# Tuning a minibinder against a fumarylacetoacetase-like protein

The target was a fumarylacetoacetase-like C-terminal domain-containing protein from Bacillaceae, and the binder was a helical miniprotein of 85 residues.

Target sequence: MKLVSYKANDEEQGAIEIGGKLIPLLALNDHFHFHYETTVFSLLEKGQYESLKNWYVHEGKEALANPHLPFLEEWVPAPLYRHPRKIWGIGMNYRKGDEDQFASNTVAPVSFMKPDTSLIGPEDLIQIPPLSKNTTAEAELALVIGKTCKEVSEADALDYVAGVAAALDMTEADIHAENLRYLTRAKSFNTFFSFGSELVSLDEYPCLDDIYVTTLQNGEEQHTNRIGAMRYNLAYIVSFHSEVMTLLPGDILLTGTPGAVVLRDGAVVACRISGFSKQLENRAINKEVHA

Starting binder: MKKLTIEEFEALLQEMGKAALEGDDERFEKAFDELHEGLKAEYDKEEIKERIKLSEKYYQEFKEKSPPEFLFILQQIMYYLEMHR

The site on the target included a loop carrying Met92, a loop stretch from Phe102 to Ala108, and a helix and adjoining loop bearing His176, Leu180 and Arg181. All structures and outcomes here were computed, not measured, with each design judged at its predicted interface.

## 1. E56R

The binder's Glu56, on helix 3, lay against target Phe102, Ala103 and Val107 and hydrogen-bonded to the backbone of Ala103 and Ser104. With arginine there, computed binding went down, and the starting design remained the running best. No reliable pose emerged, but arginine probably could not replace a carboxylate as a hydrogen-bond acceptor.

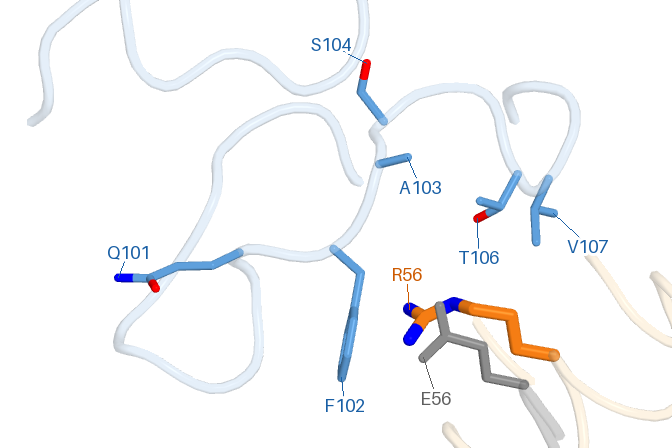
E56R, with the old side chain gray, the new one orange, and target residues including Phe102, Ala103 and Ser104 blue. Here and below, any dashes link polar atoms that lie close in one sampled model; some don't hold up in repeat predictions, and the text doesn't count them.

## 2. Q60E

One turn along, binder Gln60 hydrogen-bonded to target Thr106. Glutamate left computed binding about the same and was not kept. It preserved the bond and rested against Thr106, suggesting that either similarly shaped side chain could serve.

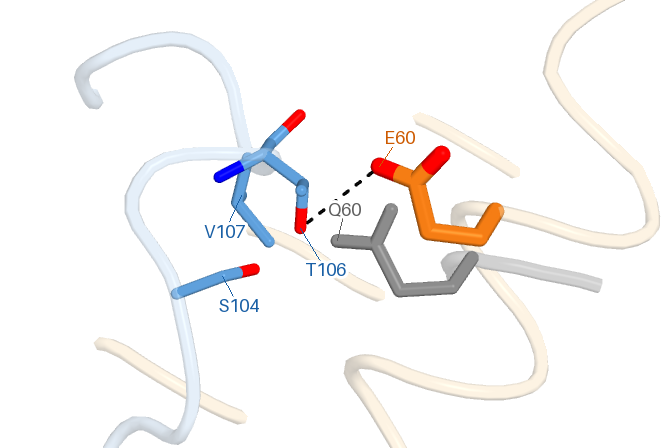
Q60E beside target Ser104, Thr106 and Val107.

## 3. Q76H

On helix 4, binder Gln76 hydrogen-bonded to target His176 and touched Leu180. The histidine variant was expected to be a stronger binder and became the running best. Its ring gave up that bond but met target Val110 as well as Leu180, while binder Tyr80 gained a hydrogen bond to the backbone of target Ala177. A flat ring may have filled this partly hydrophobic space better.

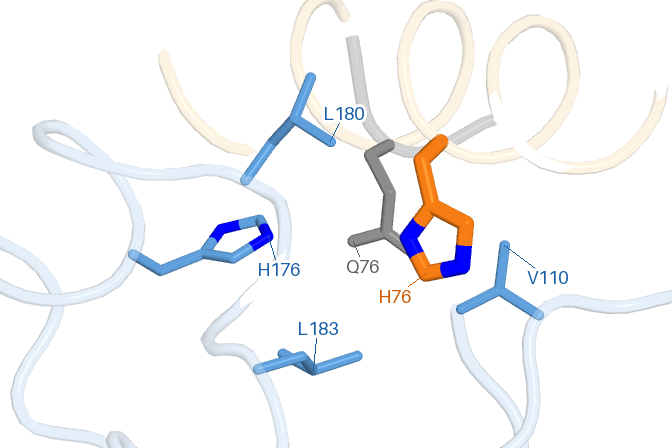
Q76H among target Val110, His176, Leu180 and Leu183.

## 4. E82G

Binder Glu82, late in helix 4, leaned on target Met92 and Phe102. Glycine made the design less likely to bind, by the model, and was dropped. The complex could not be placed with confidence. Removing the side chain presumably sacrificed packing, and glycine also tends to loosen helices.

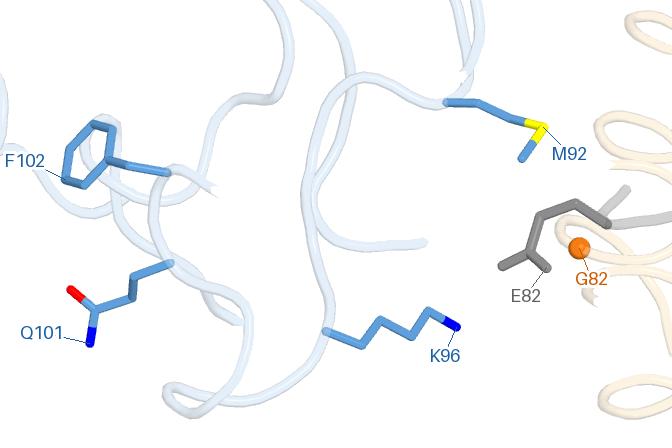
E82G near target Met92, Lys96 and Phe102.

## 5. H36S+Y79W

Binder His36, on helix 2, touched target Asn179 and Leu180, while Tyr79, on helix 4, nestled among target Gly91, Met92, Val110, His176 and Leu183. Computed binding fell, and the pair was discarded. Tryptophan may have been too bulky for the tyrosine's niche, though there was no dependable structure and serine could also have contributed.

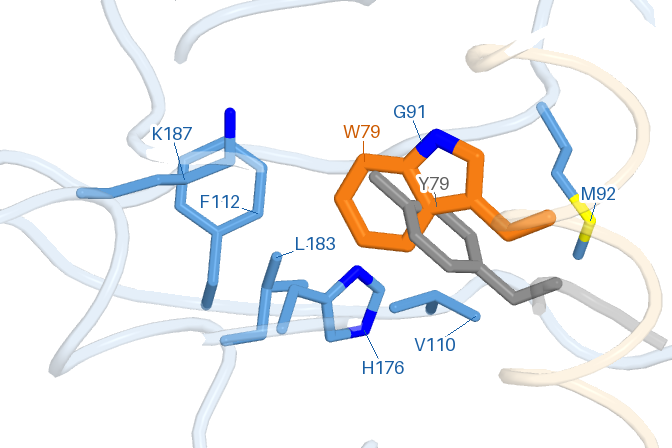
Y79W among target Gly91, Met92, Val110, His176 and Leu183.

## 6. I52W+Q60Y+I73T+H76D

On binder helix 3, Ile52 touched target Gln101 and Phe102, and Gln60 bonded to the backbone of target Thr106. On helix 4, Ile73 grazed target Arg181, and His76 met target Val110 and Leu180. This variant was expected to be a weaker binder and was set aside. Its pose was uncertain; placing aspartate's charge beside hydrophobic residues was one possible cost among several.

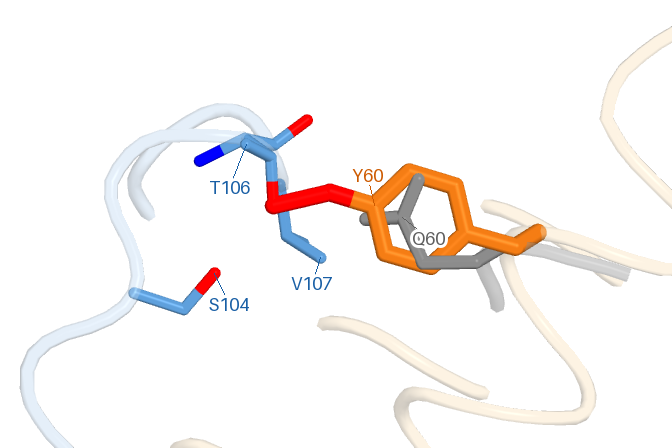
Q60Y beside target Ser104, Thr106 and Val107.

## 7. E29S+K49R+Y79V+E82F

Binder Glu29, on helix 2, formed a salt bridge with target Arg181, and Lys49, on helix 3, brushed target Gln101. Binder Tyr79 filled its niche by target Met92 and Val110, while Glu82 touched target Met92 and Phe102. Computed binding dropped sharply, and nothing was kept. No trustworthy pose resulted, but losing the salt bridge and the tyrosine ring could both have hurt.

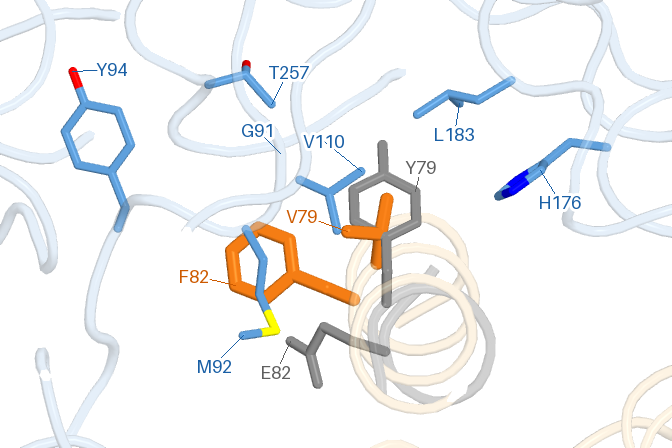
Y79V and E82F near target Met92, Tyr94, Val110 and His176.

## 8. L39F+Y59I+H84N+R85N

Binder Leu39 grazed target Leu180, and Tyr59 lay against target Val107. In the binder's tail, His84 touched target Ala173, His176 and Ala177, hydrogen-bonding to His176 and the Ala177 backbone, while Arg85 sat near the like charge of target Lys96. By the model, the variant was far less likely to bind, so the running best stood. Without a reliable pose, the cause remained unclear.

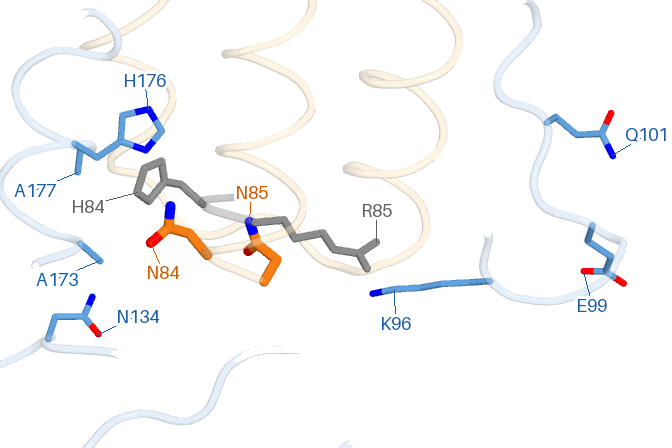
H84N and R85N near target Lys96, Ala173, His176 and Ala177.

## 9. H36Q+H84P

Binder His36 rested on target Asn179 and Leu180, and His84 held the tail against the target helix around His176. Computed binding went up, and both substitutions were carried forward. Gln36 hydrogen-bonded to the backbone of target Leu180, while Pro84 occupied a different target patch: Thr136, Ala260, Val261 and Val262. Proline's nonpolar ring plausibly suited that surface, although either substitution could have driven the gain.

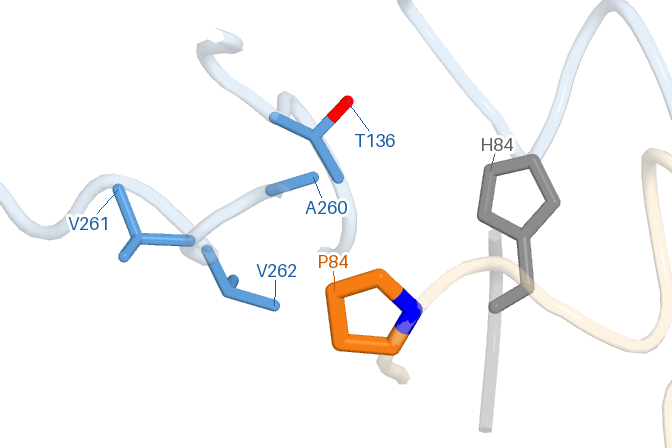
H84P by target Thr136, Ala260, Val261 and Val262, with the old binder laid onto the new pose.

## 10. E56F+M83Y

Binder Glu56 still bonded to the backbone of target Ala103 and Ser104, and Met83, in the tail, touched target Thr171. The resulting design was expected to be a weaker binder and was not retained. Phe56 met target Phe102 and Val107, while Tyr83 lay along target Thr171, Ala173 and His176, hydrogen-bonding to the last. These gains perhaps failed to offset the loss of the glutamate's bonds and of binder Gln60's bond to target Thr106.

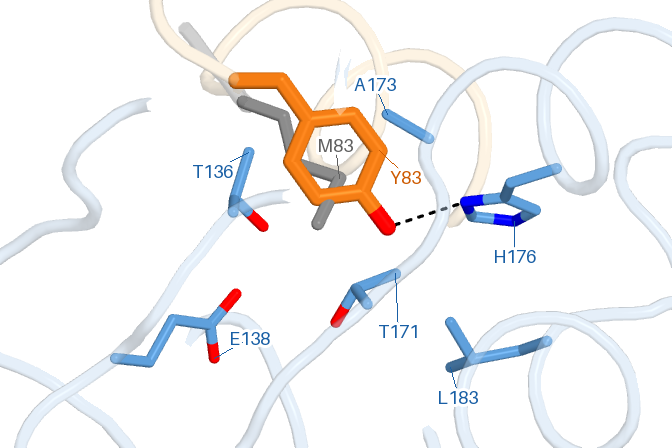
M83Y near target Thr171, Ala173 and His176.

## 11. F32L

Binder Phe32, on helix 2, pressed against target Leu180 and Arg181. Leucine made the design more likely to bind, by the model, and joined the running best. Leu32 only skimmed those residues, but binder Leu39 now met target Leu180, and binder Gln36 and Lys40 reached target Glu178. The smaller side chain may have let the helix settle more snugly.

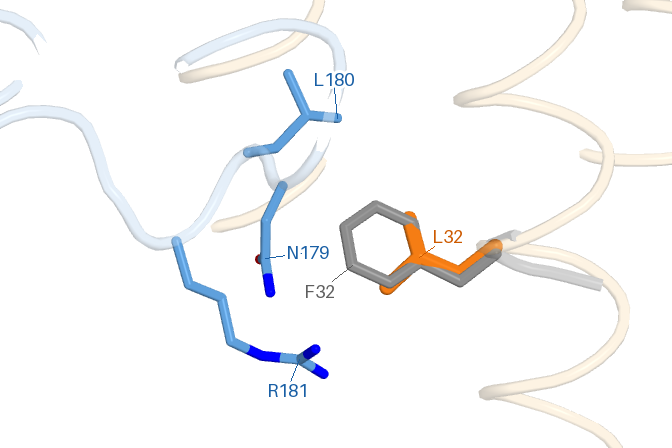
F32L beside target Asn179, Leu180 and Arg181.

## 12. E56F

Binder Glu56 touched target Phe102, Ala103, Ser104 and Val107, with its backbone hydrogen bonds to the target intact. With phenylalanine as the only substitution, computed binding went down, so glutamate stayed. The ring met target Phe102 and Val107, but those bonds vanished, and binder Ile52, Tyr59 and Gln60 lost contacts too. It seemed to fit poorly among these neighbours.

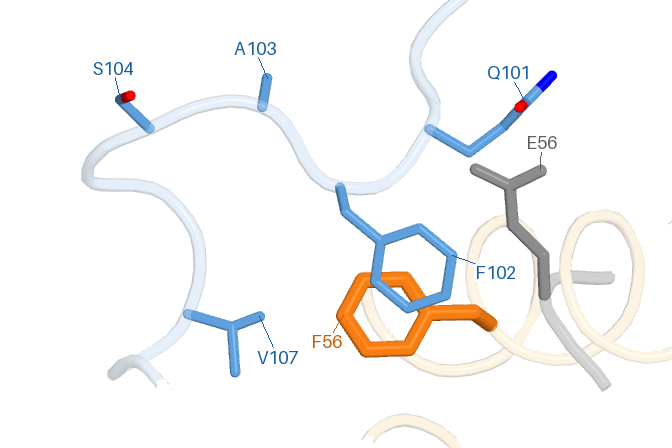
E56F near target Phe102, Ala103, Ser104 and Val107.

## 13. I52S+E56F+Q60V+M83Y

Along binder helix 3, Ile52 touched target Gln101 and Phe102, Glu56 gripped the target loop's backbone, and Gln60 bonded to target Thr106. Binder Met83 lay against target Thr136, Glu138 and Thr171. This combination was expected to be a stronger binder and became the running best.

Ser52 hydrogen-bonded to target Gln101, Phe56 spread over target Gln101, Phe102, Thr106 and Val107, and Val60 grazed target Thr106. Tyr83 again bonded to target His176, and binder Lys49 gained a salt bridge with target Glu99. Since E56F+M83Y had lost earlier, the smaller flanking residues may have made room for the ring, though Leu32 was also present now and no single substitution could be credited.

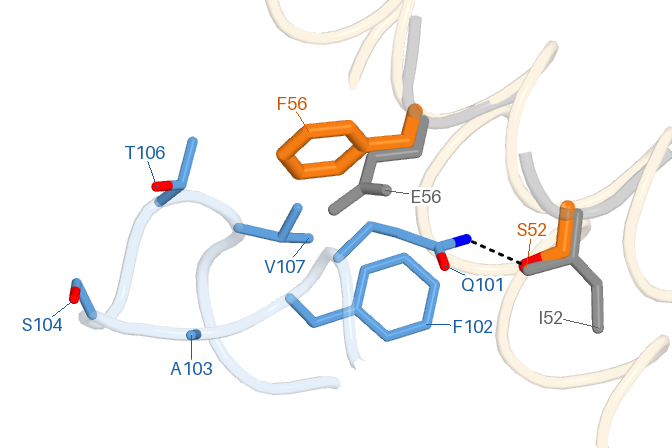
E56F and I52S along target Gln101, Phe102, Thr106 and Val107.

## 14. F28L+L32W

On binder helix 2, Phe28 lightly touched target Arg181, and Leu32 skimmed target Leu180 and Arg181. Computed binding fell steeply, and the pair was rejected. No pose was dependable. Crowding by tryptophan would fit the earlier preference for leucine over phenylalanine, but replacing Phe28 might also have disturbed the binder's own packing.

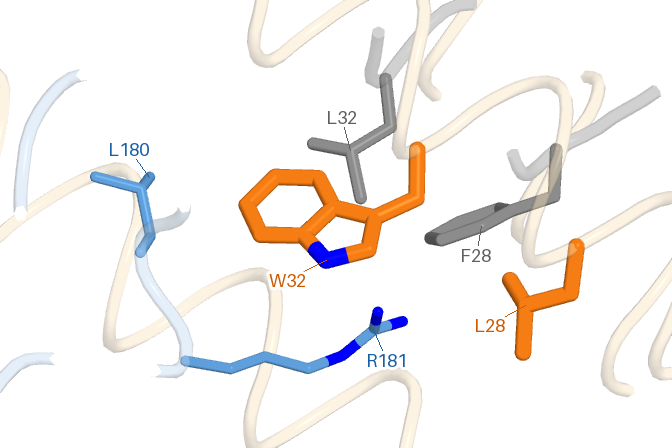
L32W and F28L beside target Leu180 and Arg181.

## 15. E29A+H76R

Binder Glu29 paired with target Arg181. Binder His76 sat among target His176, Leu180 and Leu183, hydrogen-bonding to His176 and the Leu180 backbone. The variant was far less likely to bind, by the model, and was not adopted. Ala29 made no lasting contact, and Arg76 stayed with the leucines but lost target His176, as did binder Tyr83. The broken salt bridge and a new positive charge near target Arg181 may both have mattered.

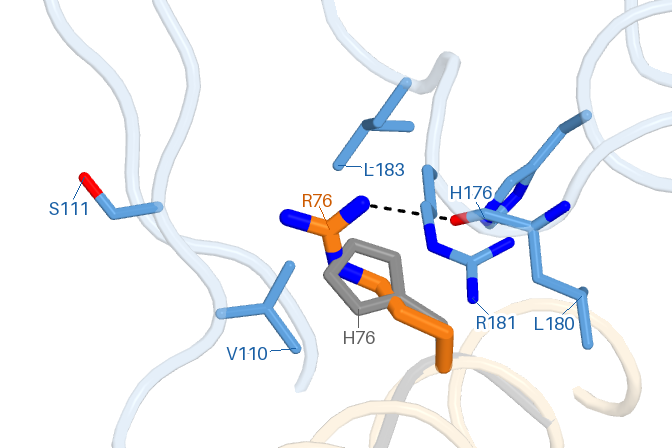
H76R among target His176, Leu180, Arg181 and Leu183.

## The overall best design

The best design came from trial 13 and carried F32L+H36Q+I52S+E56F+Q60V+Q76H+M83Y+H84P. It was expected to be a far stronger binder than the start, and its interface was predicted with confidence.

Final binder: MKKLTIEEFEALLQEMGKAALEGDDERFEKALDELQEGLKAEYDKEEIKERSKLSFKYYVEFKEKSPPEFLFILQHIMYYLEYPR

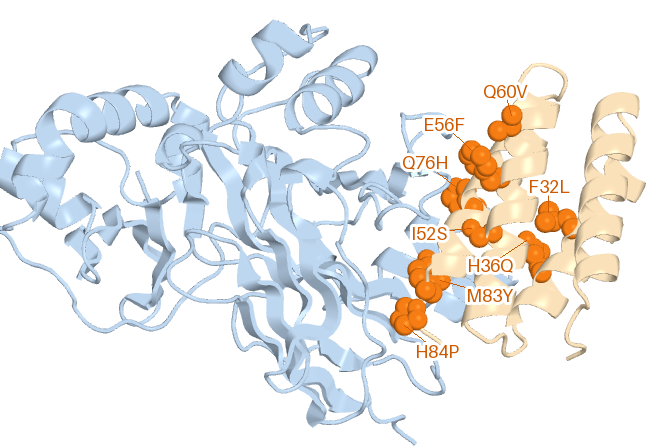
The final complex, with the target pale blue, the binder pale orange, and side chains that differ from the start as orange spheres.

## What this target wants from a binder

The predictions favored rings along binder helix 4 and the tail: histidine at 76 between target His176 and Leu180, and tyrosine at 79 in the niche by target Met92 and Val110. Tyrosine at 83 and proline at 84 extended this surface, though each arrived with other substitutions.

On binder helix 2, they favored glutamate at 29 opposite target Arg181, a modest hydrophobic residue at 32, and glutamine at 36 to reach the target's backbone. On helix 3, position 56 suited either a hydrogen-bonding glutamate or, in the best design, phenylalanine flanked by small residues at 52 and 60.

The predictions disfavored glycine at 82, and arginine or phenylalanine introduced alone at 56. Less certainly, because the evidence came from combinations, they argued against replacing Glu29 or Tyr79, putting tryptophan at 32, or placing aspartate or arginine at 76.